# Fitting a minibinder to a nucleotidyl transferase domain

The target is a polymerase nucleotidyl transferase domain-containing protein from the TACK group.

Target sequence: MTSSITVESVILFDSYARNQHGEWSDIDVLVISDKFENMNILERFRLMMEYKVGKIQAFAYTYRELVSMVKKGNPLALSALIEGKPLFLSSRVKRLIERAKQNYYRIGRTWHSK

Starting binder: MSEEERIALQVFKRLGGEEREFRRLYRKYRRKFKNKDPDLQFIIIILKIIEEGLIRLRRRKKKKKKKKNN

Predicted complex (target, then binder):
């Protein structure tokens, strides 16, 4: 019997998006949860901004969305998966990280497919 | 301990936090957000736990720099 968990992975990363003030402005959090399935991206972003404390920027996606982002070479997903610090990982996200590292590399600020 | 609480504890400890501090913070935030949508409640709590952990990590780095400079 598989139990359903609300959050399947949490990864700290640097999106390289400019922040004006420095300290935690360069730290982003990727949160993976299938509980977002019925929320559009703008609803998720607004909710994360409404409840954030301090200067953490959170990005919320389902697993399926994360897979699609990796296939498309999305820079946010690649930065989080390849260069991020995982705090908690599901097995399937761990495998996705390994696959992303096998298929992409960075030159400067640009990601390239292998 | 629930699986969600265990996940949050793991996250806090990977940021250098201690379990006693975690239990106090987690109980505080569980109470504070008790009336929120259950699916969103844990997401909010884990974000706050991450912020608390990052504060502690930065304090430890400042102490190392100050000791090294003295």
């Amino acid at each position: 019997m598989t139990s359903s968990i609300t959050v399947e992975s949490v990864i700290l990363f640097d999106s390289y998006a400019r922040n004006q003030h420095g300290e935690w402005s360069d730290i982003d959090v990727l949160v993976i949860s299938d509980k977002f399935e019925n929320m559009n991206i703008l609803e998720r972003f607004r909710l994360m901004m409404e409840y954030k404390v301090g200067k953490i920027q959170a990005f919320a996606y389902t697993y399926r969305e994360l897979v699609s982002m990796v296939k498309k070479g999305n820079p946010l997903a690649l930065s989080a998966l390849i260069e991020g610090k995982p705090l908690f990982l599901s097995s399937r996200v761990k495998r996705l990280i390994e696959r992303a590292k096998q298929n992409y590399y960075r030159i400067g600020r640009t990601w390239h497919s292998k | 301990m629930s699986e969600e609480e265990r996940i949050a504890l793991q996250v806090f400890k990977r940021l250098g936090g201690e379990e006693r501090e975690f239990r106090r913070l987690y109980r505080k935030y569980r109470r504070k957000f008790k009336n929120k949508d259950p699916d969103l409640q844990f997401i909010i709590i884990i974000l706050k736990i991450i912020e608390e952990g990052l504060i502690r990590l930065r304090r430890r780095k400042k102490k190392k720099k100050k000791k090294k400079n003295n």

Every structure and every change in binding described here is predicted by computation, not measured.

## The first helix and the target's Leu87 and Phe88

Against the starting design, I7N+Q10N+R14G likely loses on binding by a wide margin. All three mutations sit in the binder's first helix. Ile7 rests against the target's Phe88, whereas Asn7 makes a hydrogen bond to the backbone of target Leu87. Gln10 and Arg14 bond to the target backbone at Leu87 and Pro86, and their replacements hold on to nothing. The binder shifts, also losing hydrogen bonds to target Thr6 and Tyr51, which suggests that this helix face helps position the whole molecule.

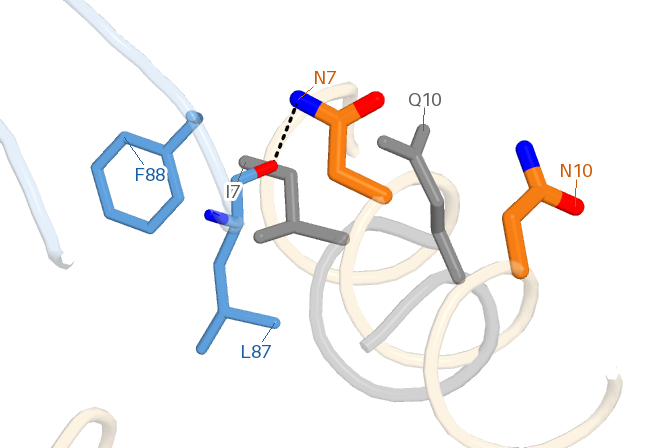
I7N and Q10N near target Leu87 and Phe88, with the old binder laid onto the new pose, old side chains in gray, new ones in orange and target residues in blue. Throughout, dashed lines are the polar contacts of just the one model drawn; the discussion ignores those that don't recur across predictions.

In the E4R+R14N+I50T+E51P mutant, the predicted interaction with the target is weakened. In the first helix, Arg4 only grazes target Ser4 and Thr6, while Asn14 bonds to the backbone of target Leu87. In the third, Ile50 sits against target Val29, which the smaller, more polar threonine hardly reaches. Pro51 keeps the glutamate's contacts with target Val53 and Ile56, but proline lacks a backbone NH and may strain the helix.

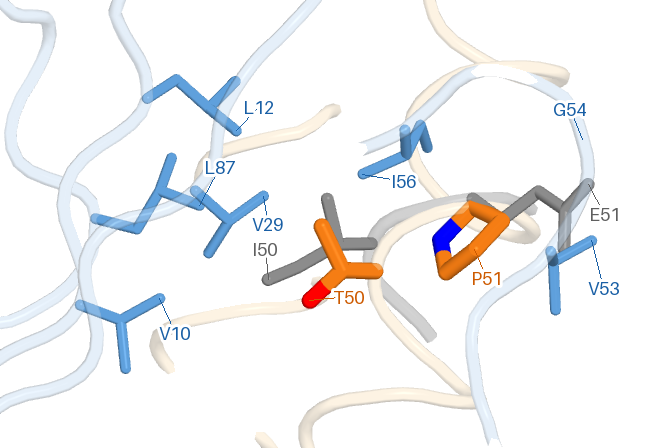
E51P and I50T with target Leu12, Val29, Val53 and Ile56.

After E4R+R14N+K36L+F42H, the predicted affinity is higher, and this becomes the running best. Asn14 moves its position's backbone hydrogen bond from target Pro86 to Leu87, as binder Gln10 gives up its own. Arg4 and the loop's Leu36 replace hydrogen bonds with packing against target Thr6 and Tyr51, respectively. His42 covers target Thr6 and Val7 as phenylalanine did. No single mutation can claim the gain, but since E4R and R14N recur here, I50T and E51P become the likelier causes of the previous loss.

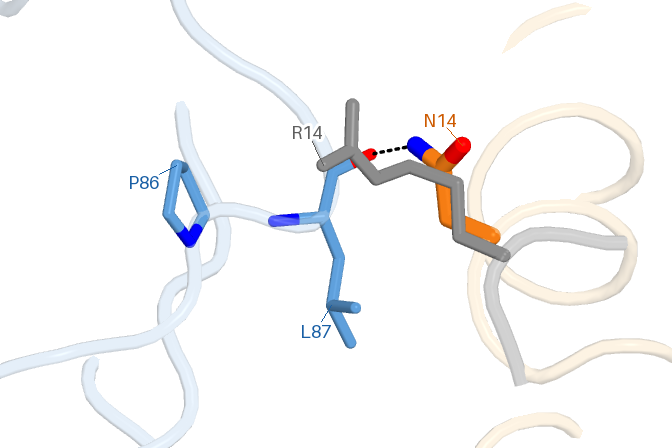
R14N beside target Pro86 and Leu87.

Predicted affinity for E3S+R4Y+I7Y+P38W is severely compromised. The tyrosines look productive: Tyr4 bonds to target Ser4 and Thr6, and Tyr7 keeps target Phe88 while reaching Ile5 and Val7. However, binder Ser3 loses the glutamate's hydrogen bond, Trp38 finds no lasting partner, and packing is lost from Asn14 to target Leu87 and from Ile46 to target Val7. These trades do not readily explain so large a drop.

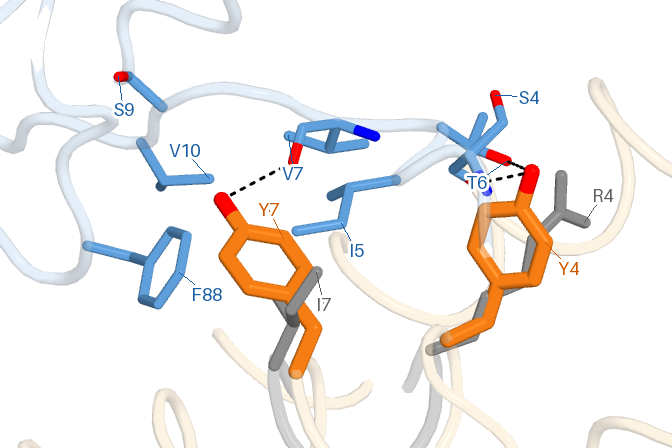
R4Y and I7Y with target Ser4, Ile5, Thr6, Val7 and Phe88.

## The long third helix and its neighbours

Against the running best, L36F+D39Y+E51D+L54D likely loses heavily on binding. The mutant cannot be placed reliably on the target, so only the old contacts offer clues. Binder Leu36 meets target Tyr51, Asp39 forms a salt bridge with target Lys35, and Glu51 touches target Val53. Leu54 lies against target Ile27 and Ile56, where a charged aspartate would plausibly be costly.

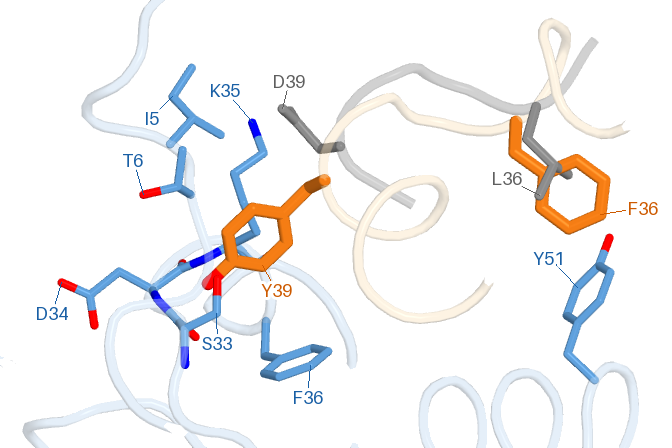
D39Y and L36F laid onto the earlier design's pose, near target Ile5, Lys35 and Tyr51.

In the I7L+Q10A+D39H mutant, the modelled interaction is greatly weakened, and no dependable binding arrangement emerges. Binder Ile7 and Gln10 both lean on target Phe88 in the running best. Leucine branches differently from isoleucine and alanine is much shorter than glutamine, so that fit may suffer. Histidine also removes the negative charge facing target Lys35.

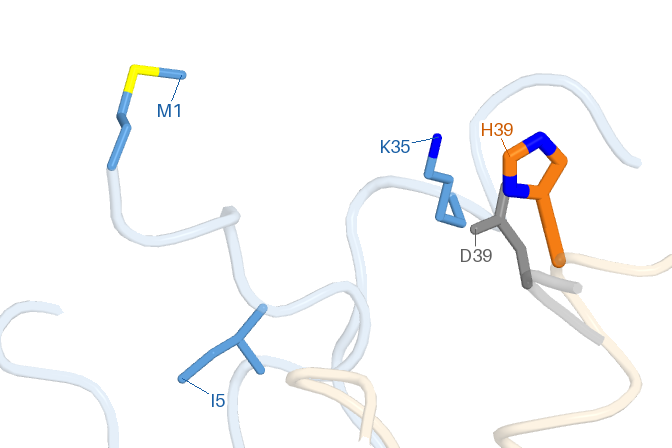
D39H with target Met1, Ile5 and Lys35.

After I44W+I50W+L54R+R58G, the expected affinity is far lower. There is no trustworthy structure for this mutant, but the original side chains form a hydrophobic stripe: Ile44 on target Leu47 and Tyr51, Ile50 on target Val29, Ile56 and Leu87, and Leu54 on target Ile27 and Ile56. Bulky tryptophans and a charged arginine probably disrupt it. Gly58 also removes the arginine that pairs with target Asp26.

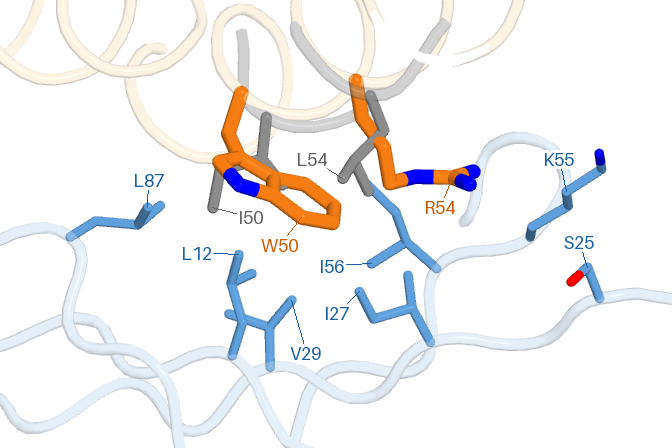
I50W and L54R with target Ile27, Val29, Ile56 and Leu87.

Computed affinity for R4W+F33T+R58E is compromised. Trp4 loses the arginine's contact with target Thr6, while Thr33, in the second helix, still touches target Tyr51. Glu58 ends the salt bridge to target Asp26 and could repel it. Binder Leu36 and Glu51 gain contacts, but His42 lets go of target Val7 and Leu54 of target Ile56, so the cost may be spread over several sites.

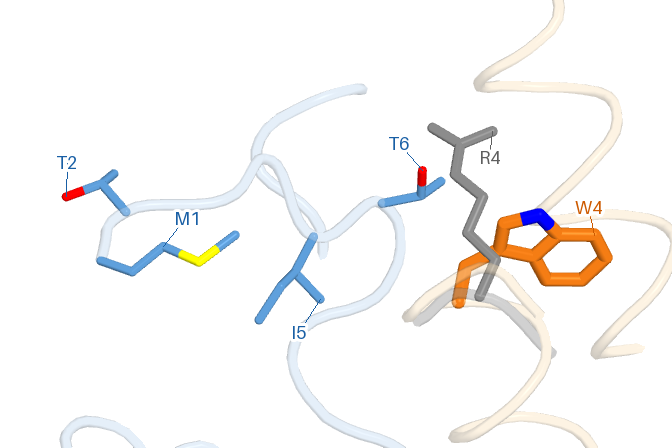
R4W with target Met1, Thr2, Ile5 and Thr6.

Against the running best, I7S+L15Y+E51L+L54M likely loses a great deal of binding, and its position on the target is uncertain. Ser7 takes away the hydrophobic bulk facing target Phe88, and Tyr15 puts a large ring where leucine meets target Leu87. The other mutations reshape the surface facing target Val53, Ile27 and Ile56. Any of these could contribute.

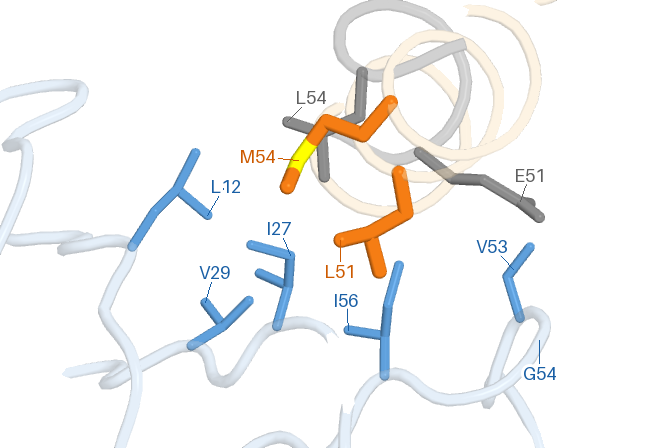
E51L and L54M with target Ile27, Val29, Val53 and Ile56.

In the F33Y+L40M mutant, the predicted interaction is preserved, and the running best stays as it is. Tyr33 keeps an aromatic ring against target Tyr51. Met40 retains the leucine's contact with target Leu47 and extends to target Met39, while binder Arg58 loses its salt bridge. Both swaps keep similar chemistry, which may be why they are tolerated.

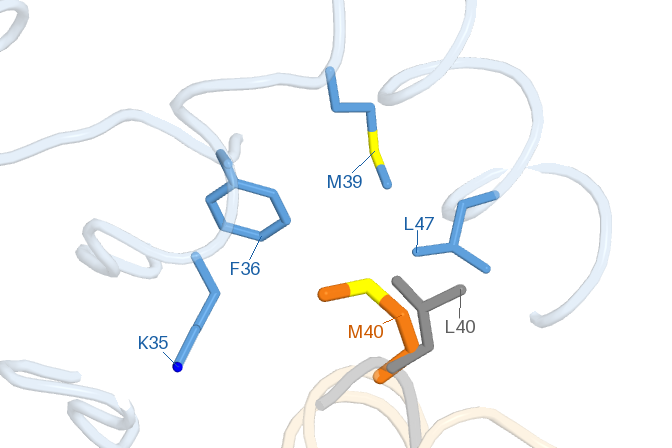
L40M among target Lys35, Phe36, Met39 and Leu47.

After I46Y+E51D+L54M, the computed affinity is much lower, with no reliable complex to inspect. In the running best, Ile46 fits against target Val7, where a tyrosine may be too large. Asp51 shortens the side chain that reaches target Val53, and Met54 replaces a branched leucine with a flexible chain. E51D and L54M have each appeared in another large loss, though never alone.

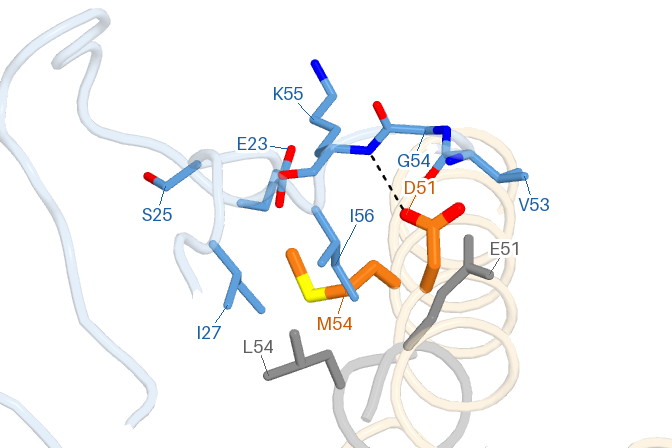
E51D and L54M with target Ile27, Val53, Lys55 and Ile56.

## Polar and charged positions around the hydrophobic surface

Predicted affinity for F33Y+D39N+E51Q+R58L is essentially unaltered, and the mutations are not kept. The salt bridges to target Lys35 and Asp26 disappear, and Tyr33 drifts off target Tyr51. Yet Asn39 still lies against target Lys35 and adds Ile5, Gln51 still meets target Val53, and binder Leu40 and Ile46 gain packing. At binder positions 39 and 51, shape may matter more than charge.

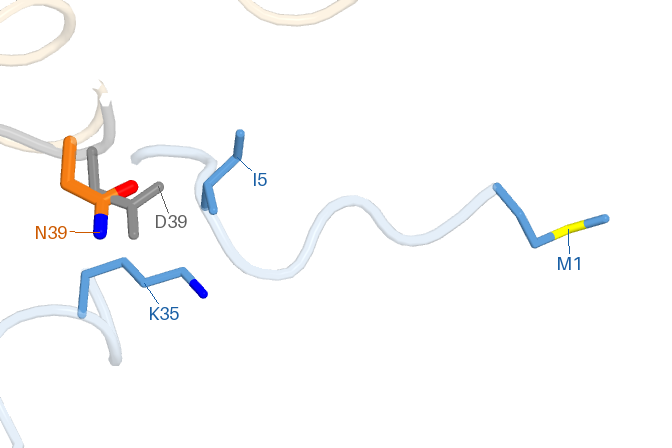
D39N with target Met1, Ile5 and Lys35.

Against the running best, Q10E+N35K+H42F+K62R likely ties on binding and is set aside. Glu10 touches target Phe88 as glutamine does, and binder positions 35 and 62 have no steady partner before or after. Phe42 restores the starting residue and covers the same target Thr6 and Val7, suggesting that either ring serves there. Elsewhere, new hydrogen bonds to target Thr6 may offset the contacts lost by binder Ile46 and Arg58.

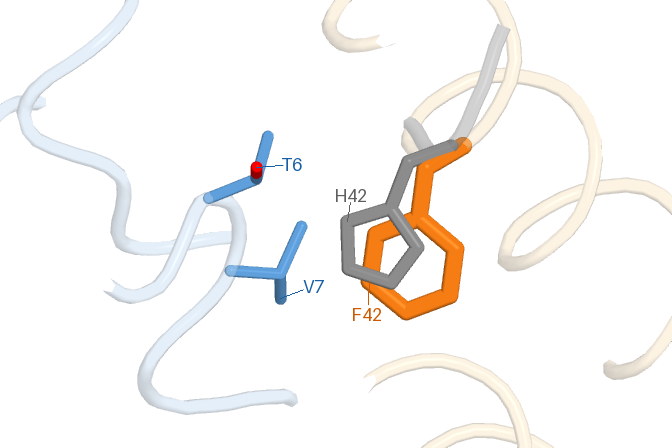
H42F beside target Thr6 and Val7.

In the V11I+R58A mutant, the modelled interaction is preserved, leaving the running best unchanged. Ile11 keeps the valine's contacts with target Val10 and Leu87 and adds Phe88, although binder Asn14 no longer presses against target Leu87. Ala58 cannot pair with target Asp26. Another tie without that salt bridge suggests it contributes little.

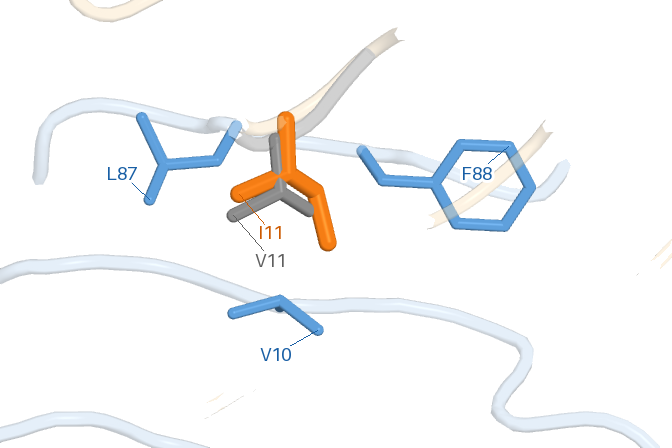
V11I with target Val10, Leu87 and Phe88.

## The third helix against target Val7, Lys35 and Val53

After H42K+I46Y, the expected affinity is far lower, and the binder has no well-defined placement. His42 and Ile46 sit one helical turn apart and both touch target Val7. Lysine replaces a flat ring with a flexible, charged chain, while tyrosine adds bulk right beside it. Crowding at position 46 would fit both mutants carrying I46Y, though neither isolates it.

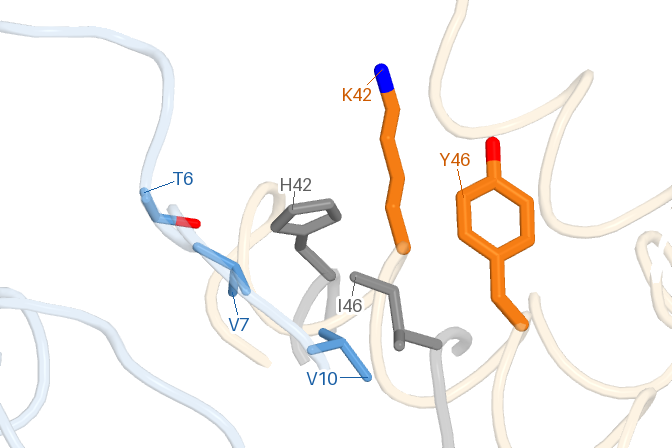
H42K and I46Y with target Thr6, Val7 and Val10.

Predicted affinity for K13R+K48H is improved, and both mutations carry forward. Position 13, in the first helix, makes no steady target contact with either side chain. His48 lies against target Val53 as lysine did, and a mostly neutral ring may suit that nonpolar neighbour better. Binder Leu40 gains target Tyr51 and Ile46 gains target Val10, while Leu54 loses target Ile56 and Arg58 its salt bridge. The contacts do not settle where the benefit comes from.

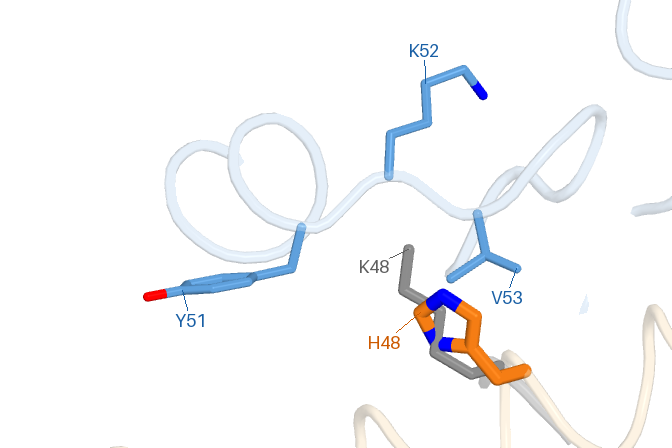
K48H with target Tyr51, Lys52 and Val53.

Against this new running best, L40T+K62R+K64E likely wins on binding and takes its place. Leu40 touches target Leu47 and Tyr51; Thr40 keeps the former and uses its polar character to hydrogen-bond with target Lys35. That lysine switches its salt bridge from binder Asp39 to Asp37 and gains packing from binder Ile43. This rearrangement is a plausible source of the gain, although Arg62 and Glu64, which have no steady target contact, could help indirectly.

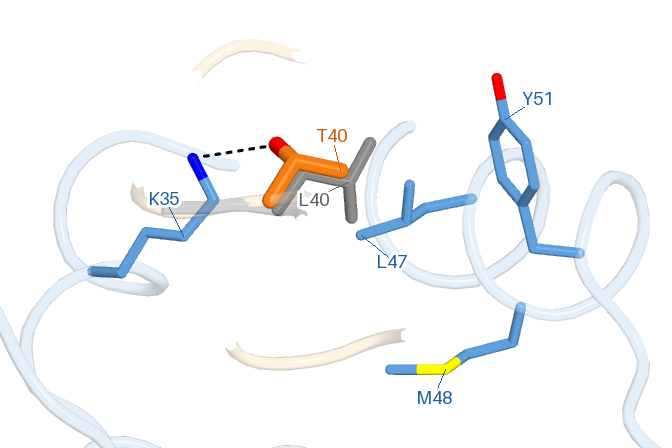
L40T among target Lys35, Leu47, Met48 and Tyr51.

In the V11L+L47F+E51K+R58N mutant, the predicted interaction is sharply weakened. Leu11 adds target Phe88 to its contacts, and Phe47 keeps target Val53 and Ala58 while reaching Val31 and Met48. Lys51 still meets target Val53, and Asn58 gives up only a glancing touch on target Ile27. The contacts alone do not explain the loss, though crowding by Phe47 or the charge reversal at binder position 51 might.

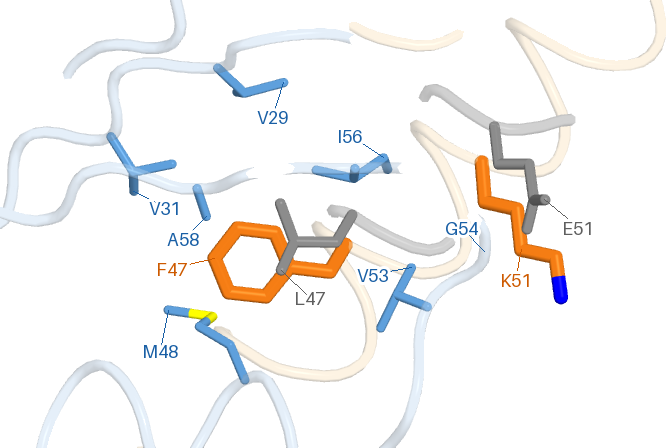
L47F and E51K with target Val31, Met48, Val53 and Ala58.

## The whole interface

The best design overall carries E4R+K13R+R14N+K36L+L40T+F42H+K48H+K62R+K64E. It is predicted to bind far better than the start, and its interface is modelled with confidence.

Final binder: MSERERIALQVFRNLGGEEREFRRLYRKYRRKFKNLDPDTQHIIIILHIIEEGLIRLRRRKRKEKKKKNN

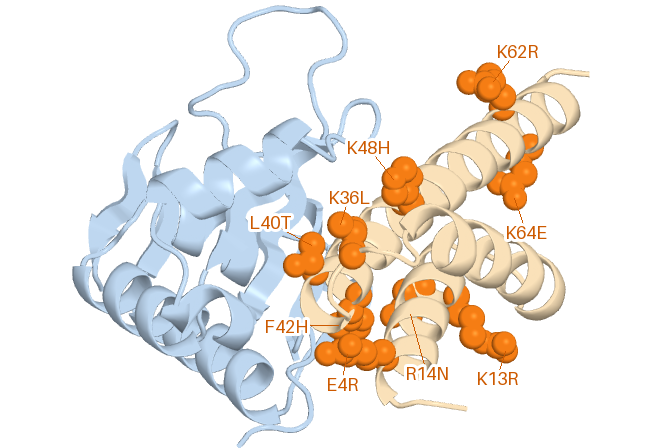
The final complex, with the target in pale blue, the binder in pale orange and the side chains that differ from the start as orange spheres.

The predictions favor branched aliphatic side chains across this target's hydrophobic surface. The binder's Ile7, Val11 and Leu15 cover target Val10, Leu87 and Phe88, while its Ile43, Ile44, Ile46, Leu47, Ile50 and Leu54 form the binding face of the third helix. Every mutant that alters Ile7, Ile46, Ile50 or Leu54 loses predicted affinity, although always alongside other mutations.

Around that core, the predictions favor short polar side chains with specific partners: Asn14 for the backbone of target Leu87, and Thr40 and Asp37 for target Lys35. The favored combinations also place a leucine at 36 against target Tyr51, a ring at 42 over target Thr6 and Val7, and a histidine at 48 beside target Val53. Binder positions 39 and 51 accept amides of matching size, and the salt bridge from 58 appears dispensable.

The changes to avoid, on these predictions, are large aromatics at binder positions 7, 44, 46, 47 and 50, charges at 54, and proline within the third helix. Even a swap between similar hydrophobic residues deserves caution in the core, where the fit of a side chain seems to matter more than how much of the target it reaches.